The starting design was a nanobody (VHH) modelled against an FCP1 homology domain-containing protein from Mariprofundus ferrooxydans. All structures and binding effects described here came from computation, not experiment. Residues are numbered sequentially along each chain, not by an antibody scheme.

Target sequence: MQNKNKKLLVIVPEDVLLCRAFGGVKPWYEPSYRFGTGMTSYPVFLRPHLNEFLNFCHDNFRVALWSESSPEFIQDALQRIYGDKLTPDTFEFIWGVDECVPPSDGRYNVEGIVHRTRCKSFDRIIDAGYSEDEIIILDVNPKHWEPVYEIPDSCWISVLPIHKVFGNVTIGGESYSPDDETILDVIDELKRKG

Starting nanobody: EVQLQASGGGFVQPGGSLRLSCAASGSTSSIFLIGWFRQAPGKEREFVSAINVINSDISYYADSVKGRFTISRDNSKNTVYLQMNSLRAEDTATYYCAPMSYGRRPPLYYYWGQGTQVTVSS

Co-folded model of the target and the binder:
């Protein structure tokens, strides 16, 4: 049953909920699991406090995901995170690359360097029938979206990416894992916007 | 992109059985689930059942059909089946299949097609 009184929370899972890296693991943080087999497998790091955060989100919002990762990766990740709670009704929607749009201003096709050919689109969410005043986007970088300069601040929460939370803290010649409570701070911000 | 064609509808008495087929053409590598939906005259289209195209051991059912309907997939024929047993009058509807994710909404631009009619009457 859909609760229409709740706002829509669109989460980009990469670097917000989880992080993956090719070729190694960070020295002070063990991966949660590996995805894939053989030479193409890579570590996946789930963000600390993920279960508490997702429980809060689903209790208070209509939750959607927008991910450019393959369906195979997302299916595996969601099965590990949600288990039996993963059903066709768990999310408002899950969008992928097919819902993305090409960048409108050419910022992704700088000569000799092509960084991005697809963007997530705030207007795509509007076109799907959601009103601006009910949308909250949770992502690491607004430059990954269209229109970059026109997404209202009230609709946006910036999240410190997982790979930057691992801060290079060295005490007495030893590296330490930082205490990553970022996702709990996002709960506080969501309470203010929700 | 994937196109799905539903078939196998017909007339059946209450308590009877029917098997629907959903044939896929094009690539299924970009989708999570293939779902069955139904729409009776004057009502909204509703979810019936879904099967995971990445791992066919994972399937889902609406409460109204649990225990009576079974969804399955034949990867060699790129076909999803909906076995409908113990049919009731309220199962009368046009049945559609569509790609879907773990969200309520099929892809924004999916063309539903004509579907296949199931009529359960005494």
């Amino acid at each position: 049953m859909q609760n229409k009184n709740k706002k829509l929370l669109v989460i980009v899972p990469e670097d917000v909920l989880l992080c993956r890296a090719f070729g190694g693991v960070k020295p002070w943080y063990e991966p949660s699991y590996r995805f894939g087999t053989g030479m193409t497998s890579y570590p996946v790091f789930l963000r600390p406090h993920l279960n508490e955060f997702l429980n809060f989100c689903h209790d208070n919002f209509r939750v959607a995901l927008w991910s450019e990762s393959s369906p195979e990766f997302i299916q595996d990740a969601l099965q590990r995170i949600y288990g039996d709670k993963l059903t066709p009704d768990t999310f408002e929607f899950i969008w992928g690359v097919d819902e993305c749009v090409p960048p409108s201003d050419g910022r992704y096709n700088v000569e000799g360097i092509v960084h991005r050919t697809r963007c997530k689109s705030f207007d795509r969410i509007i076109d799907a029938g959601y009103s601006e005043d009910e949308i909250i986007i949770l992502d690491v970088n607004p430059k990954h979206w269209e229109p970059v300069y026109e997404i209202p601040d009230s609709c946006w929460i910036s999240v410190l990416p997982i790979h930057k939370v691992f801060g290079n803290v060295t005490i007495g010649g030893e590296s330490y894992s930082p205490d990553d409570e970022t996702i709990l701070d996002v709960i506080d911000e969501l309470k203010r916007k929700g | 992109e994937v196109q799905l064609q539903a078939s196998g509808g017909g007339f059946v008495q209450p308590g009877g059985s029917l098997r629907l087929s959903c044939a896929a053409s094009g690539s299924t590598s970009s989708i999570f689930l293939i779902g069955w939906f139904r729409q009776a005259p004057g009502k909204e289209r509703e979810f019936v059942s879904a099967i995971n195209v990445i791992n066919s051991d994972i399937s889902y059912y609406a409460d109204s059909v649990k225990g009576r309907f079974t969804i399955s997939r034949d990867n060699s024929k790129n076909t999803v089946y909906l076995q409908m047993n113990s049919l009731r009058a309220e199962d009368t509807a046009t049945y559609y299949c569509a790609p879907m994710s773990y969200g309520r909404r099929p892809p924004l631009y999916y063309y539903w097609g004509q579907g296949t009619q199931v009529t359960v009457s005494s």

The nanobody's F32 (CDR1) and I54 (CDR2) rested on the target helix bearing P71 and Q75, while its N52 hydrogen-bonded to Q75. Framework residues F47 and Y60 covered P88 in a nearby target loop. CDR3 followed that loop into a strand, with S101 against target I94, Y102 spanning target Q75, L86 and I94, and R104 forming a salt bridge with target D89. Beyond these, the binder's R105 and L108 reached target A128.

The first mutant, L33F/M100I/Y109K, scored far below the starting design, which remained the incumbent. The binder's L33 and M100 had only grazed target P88, as its Y109 had target R124. The mutant could not be placed reliably, and such marginal contacts did not explain the drop.

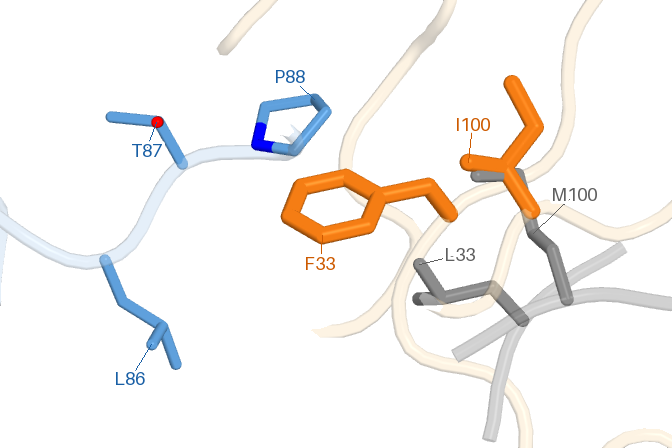
L33F/M100I near target L86, T87 and P88, with old side chains gray, new ones orange and target residues blue. Only one of the repeated predictions is pictured each time, with dashes for its possible hydrogen bonds; some don't hold up in repeat predictions, and the text doesn't count them.

G103N/Y109Q ranked lower than the incumbent. In CDR3, N103 made a backbone hydrogen bond with target P88 and leaned on E92, where glycine had made only light contact, while Q109 had no stable partner. A salt bridge also appeared between binder R105 and target E92, so the added contacts left the decline unexplained.

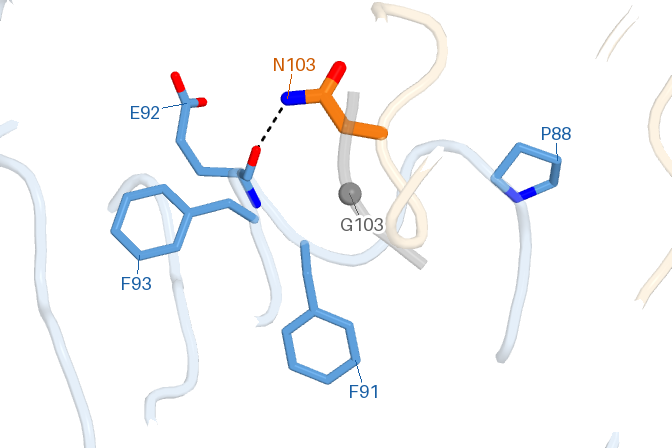
G103N beside target P88, F91, E92 and F93.

With R105V/L108I, the design ranked far lower. Binder R105 had hydrogen-bonded to target Y130 and the backbone of A128, on which binder L108 also rested. No dependable binding mode emerged. Valine's side chain cannot make those bonds, a plausible cause, although the two mutations were not separated.

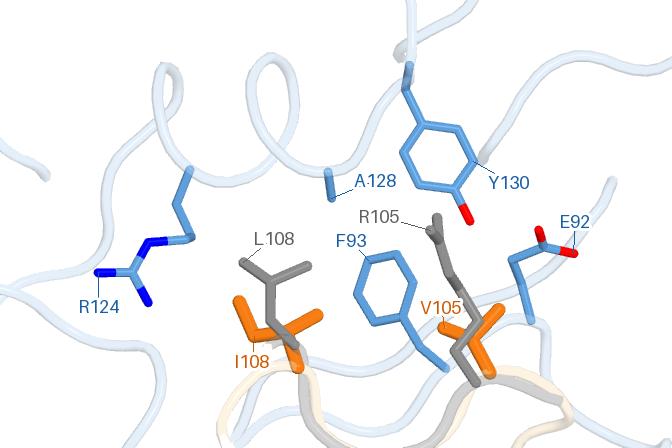
R105V/L108I with target E92, F93, R124, A128 and Y130.

F32L/M100F/R104N scored far below the incumbent, and its placement was uncertain. It removed the binder ring that lay on target P71, I74 and Q75, added bulk near target P88, and gave up the charge paired with target D89. Any of these could have contributed.

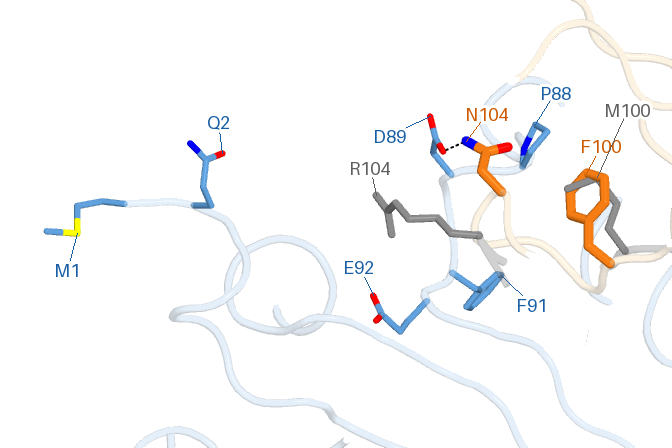
R104N and M100F near target P88, D89, F91 and E92.

The mutant F32G/L33F also ranked far lower. Glycine left no side chain to cover target P71, I74 and Q75, and phenylalanine enlarged a binder residue that had scarcely reached target P88. Lost helix packing was a reasonable suspect, but there was no reliable complex to confirm it.

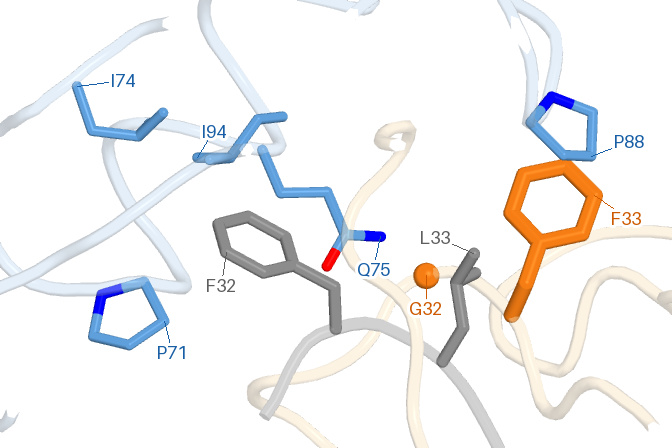
F32G/L33F with target P71, I74, Q75 and P88.

I54F, in CDR2, scored above the starting design and became the incumbent. The phenylalanine met the same target residues as isoleucine, P71, E72 and Q75, and its broad ring probably covered this helical surface better. In CDR3, S101 gained a backbone hydrogen bond with target I94, while Y102 lost one with target F91.

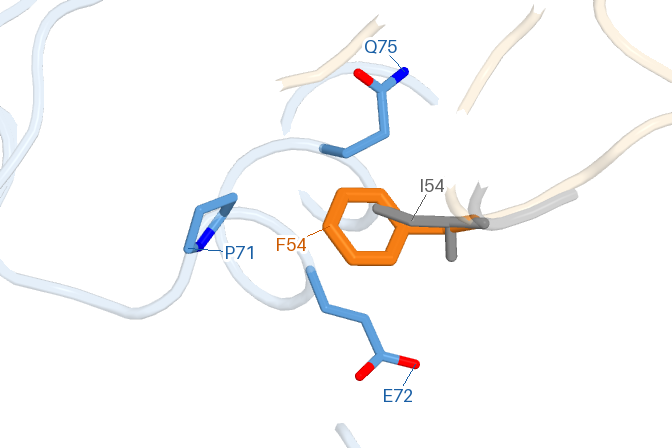
I54F against target P71, E72 and Q75.

F54L ranked lower than this new incumbent. Leucine still touched target P71, E72 and Q75, but binder N52 no longer packed against Q75, and binder S101 lost its backbone pairing with target I94. The comparison suggested that a flat ring suited the site better than a branched aliphatic group.

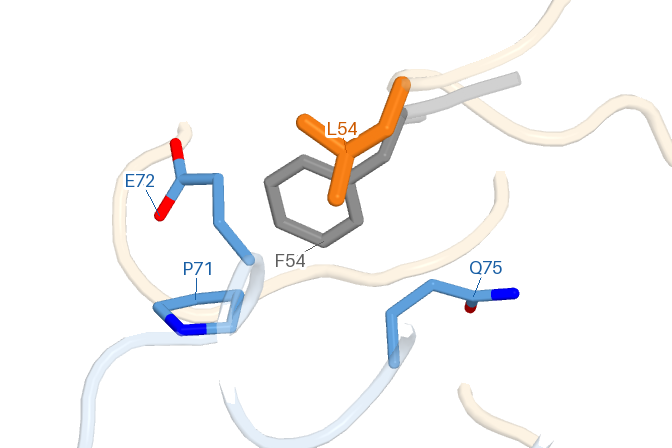
F54L against target P71, E72 and Q75.

The single mutation Y102L scored far below the incumbent. This CDR3 tyrosine had hydrogen-bonded to target Q75 while nestling among L86, T87, P88, F91 and I94. With leucine, no convincing pose was found, presumably because it lacked both the reach and the hydroxyl to link the target's helix and loop.

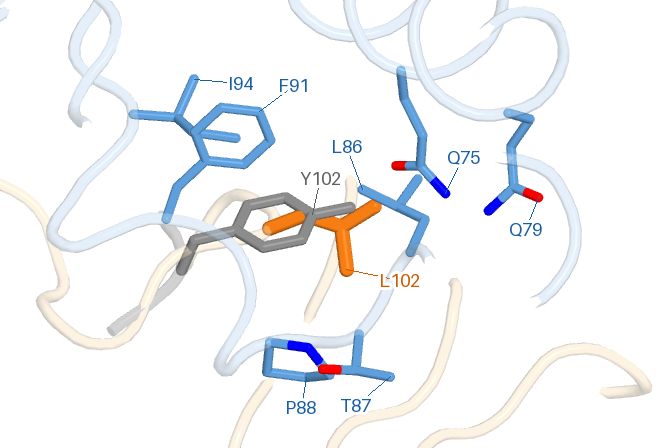
Y102L among target Q75, L86, T87, P88, F91 and I94.

I31M/S101T/R104K ranked higher and was carried forward. Binder M31, like isoleucine, only brushed target P71. T101 packed against target I94 where serine had paired through its backbone, and K104 made backbone hydrogen bonds with target F91 and E92 in place of arginine's salt bridge to D89. CDR1 also engaged target G96, V97 and D98 through T28 and S29. The gain could not be assigned to any one mutation.

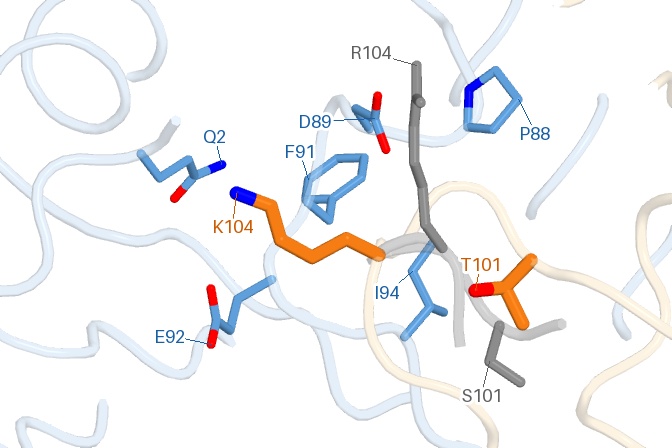
R104K and S101T with target D89, F91, E92 and I94.

G103T/P107E/L108I scored below the incumbent. Binder T103 kept the backbone bond to target P88 and added bonds to F91 and E92. However, E107 brought a negative charge close to target E99, and I108 lost leucine's contact with target W95 and E99. Repulsion and lost packing may have outweighed the new bonds.

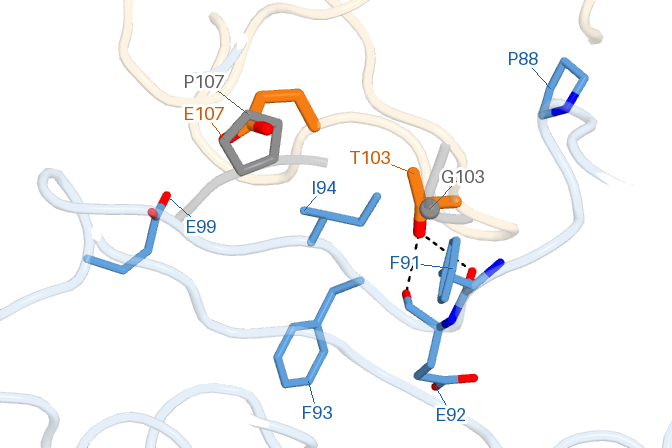
G103T and P107E near target P88, F91, E92 and E99.

S30Y/L108G ranked about level with the incumbent, which was retained. Binder Y30 traded serine's hydrogen bond to target E99 for packing on P71 and G96. G108 gave up contact with target W95 and E99, and binder T28 and S29 lost contacts around target G96 to D98. Gains and losses may have cancelled.

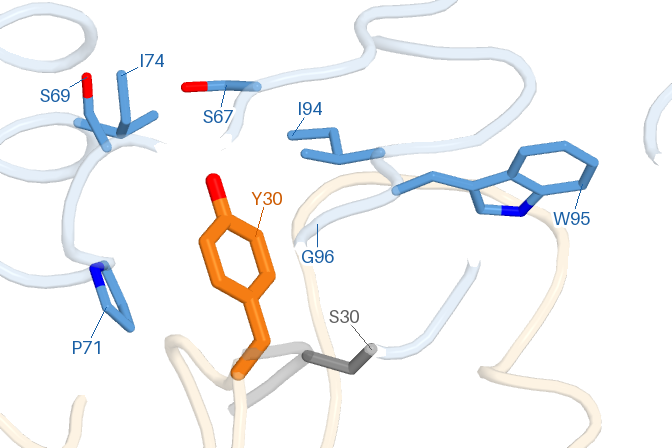
S30Y near target P71, I74, W95 and G96.

For F32N/I58T/P107K, the ranking was far lower. Binder N32 bonded to the backbone of target P71 and touched Q75, but lost the ring's packing on P71, I74 and I94. T58 let go of target Q79, and CDR1 contacts around target D98 were lost. A new salt bridge from K107 to target E99 apparently could not compensate.

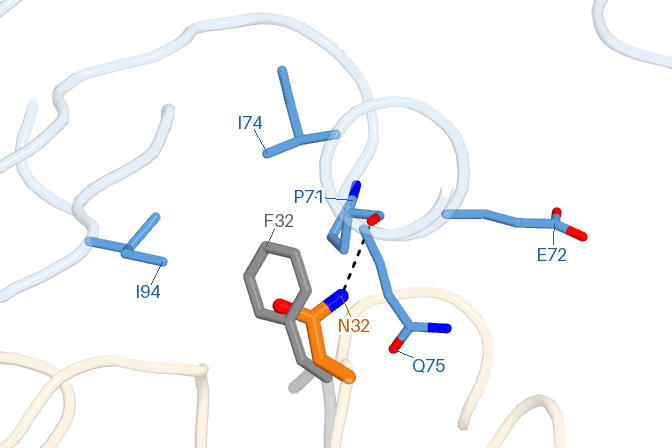
F32N with target P71, I74, Q75 and I94.

F32Y/N52S scored above the incumbent and replaced it. Binder Y32 preserved the aromatic packing on target P71, I74, Q75 and I94 and added a hydrogen bond from its backbone to Q75, to which the smaller S52 still bonded. Binder Y60 and Y102 both gained bonds to target Q79. Together, the mutations may have let the helix settle more closely.

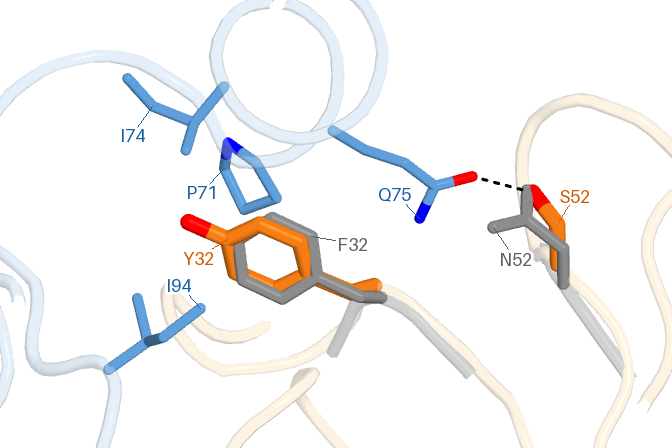
F32Y/N52S with target P71, I74, Q75 and I94.

The reversion F54I ranked far lower. Binder F54 had lain on target P71 and E72, and without it the nanobody had no trustworthy pose. This again favored a ring here, although the contacts did not show why isoleucine, accommodated in the starting design, was now so costly.

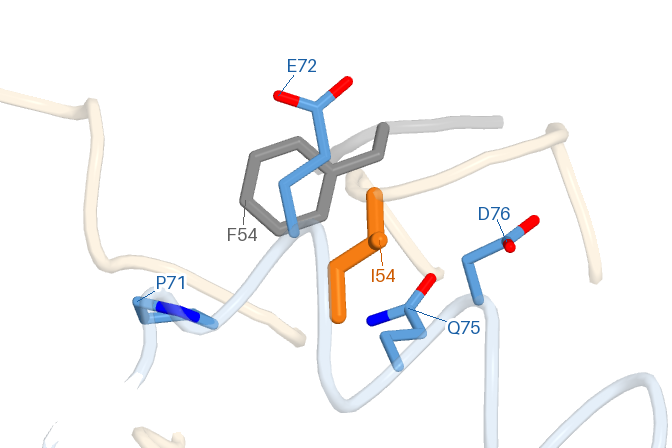
F54I, laid onto the earlier design's pose, beside target P71, E72, Q75 and D76.

F54M/R105Q scored below the incumbent. Binder M54 lay on target E72, Q75 and D76 and no longer covered P71. Q105 held target E92 and F93 but lacked arginine's bonds to A128 and Y130, probably because it was shorter. CDR1 contacts around target D98 also thinned, and either mutation could have been responsible.

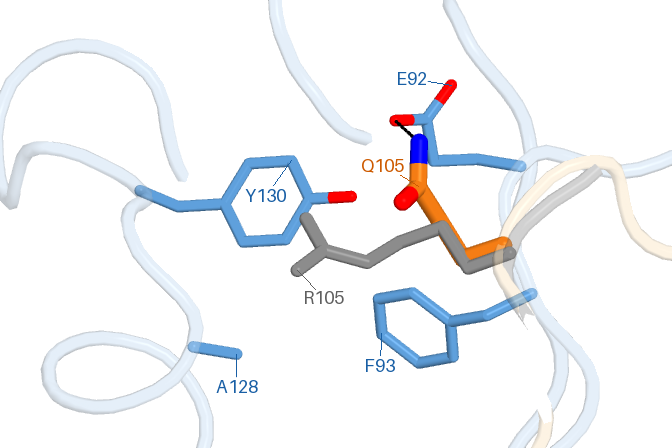
R105Q with target E92, F93, A128 and Y130.

S29T/I58V/K104P ranked lower as well. Binder T29 kept only a hydrogen bond to target D98 from serine's network across G96 to D98, while V58 still touched target Q79. Proline has no backbone NH to donate, which likely contributed to P104 losing the pairing with target F91 and E92. The neighboring binder R105 also lost its backbone bond with E92.

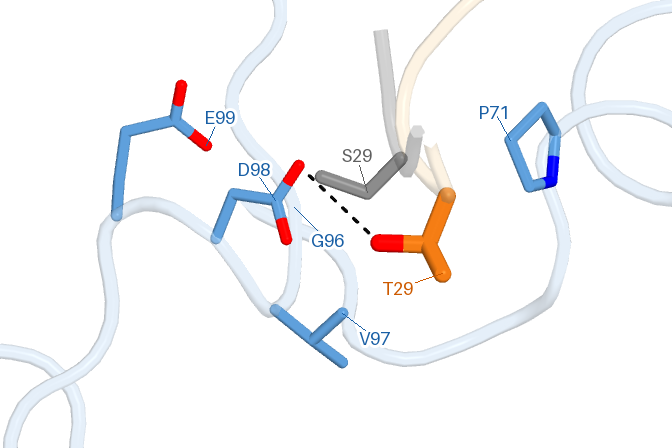
S29T beside target G96, V97, D98 and E99.

L33F/Y102L/G103S scored far below the incumbent. Binder L102 retained only target L86 among tyrosine's partners, and S103 lost glycine's backbone bond with target P88. New contacts from F33 to target Q75 and from K104 to target D89 did not rescue it. Given its earlier effect alone, Y102L was probably a major cause.

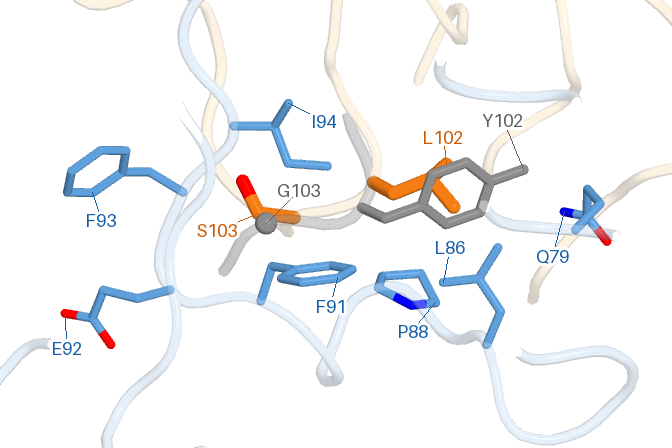
Y102L and G103S among target Q79, L86, P88, F91 and I94.

The best design overall carried I31M/F32Y/N52S/I54F/S101T/R104K. It ranked far higher than the start and had a confidently predicted interface.

Final nanobody: EVQLQASGGGFVQPGGSLRLSCAASGSTSSMYLIGWFRQAPGKEREFVSAISVFNSDISYYADSVKGRFTISRDNSKNTVYLQMNSLRAEDTATYYCAPMTYGKRPPLYYYWGQGTQVTVSS

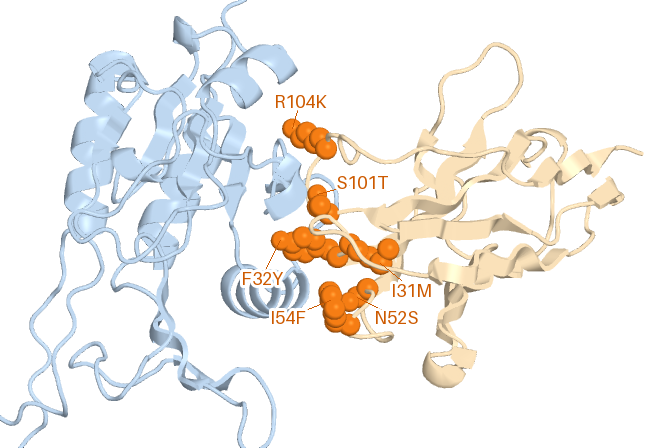
The final complex, with the target pale blue, the binder pale orange and side chains that differ from the start as orange spheres.

Taken together, the predictions favored aromatic binder residues along the target helix from P71 to Q79. The clearest evidence, from single mutations, supported phenylalanine at 54 and tyrosine at 102. Position 32 also appeared to need a ring, with tyrosine ranking highest alongside a small hydrogen-bonding serine at 52. Along target P88 to I94, the favored CDR3 paired through its backbone, with glycine at 103 and lysine at 104, flanked by threonine at 101 on target I94 and a long arginine at 105 reaching target A128 and Y130. A salt bridge to target D89 was dispensable. Small polar residues at binder positions 28 and 29 engaged target D98.

The predictions argued against aliphatic replacements at binder positions 54 and 102. Less certainly, because these were tested only in combinations, they also disfavored a nonaromatic residue at 32, phenylalanine at 33, a side chain at 103, proline at 104, a shorter residue at 105, and a negative charge at 107 facing target E99.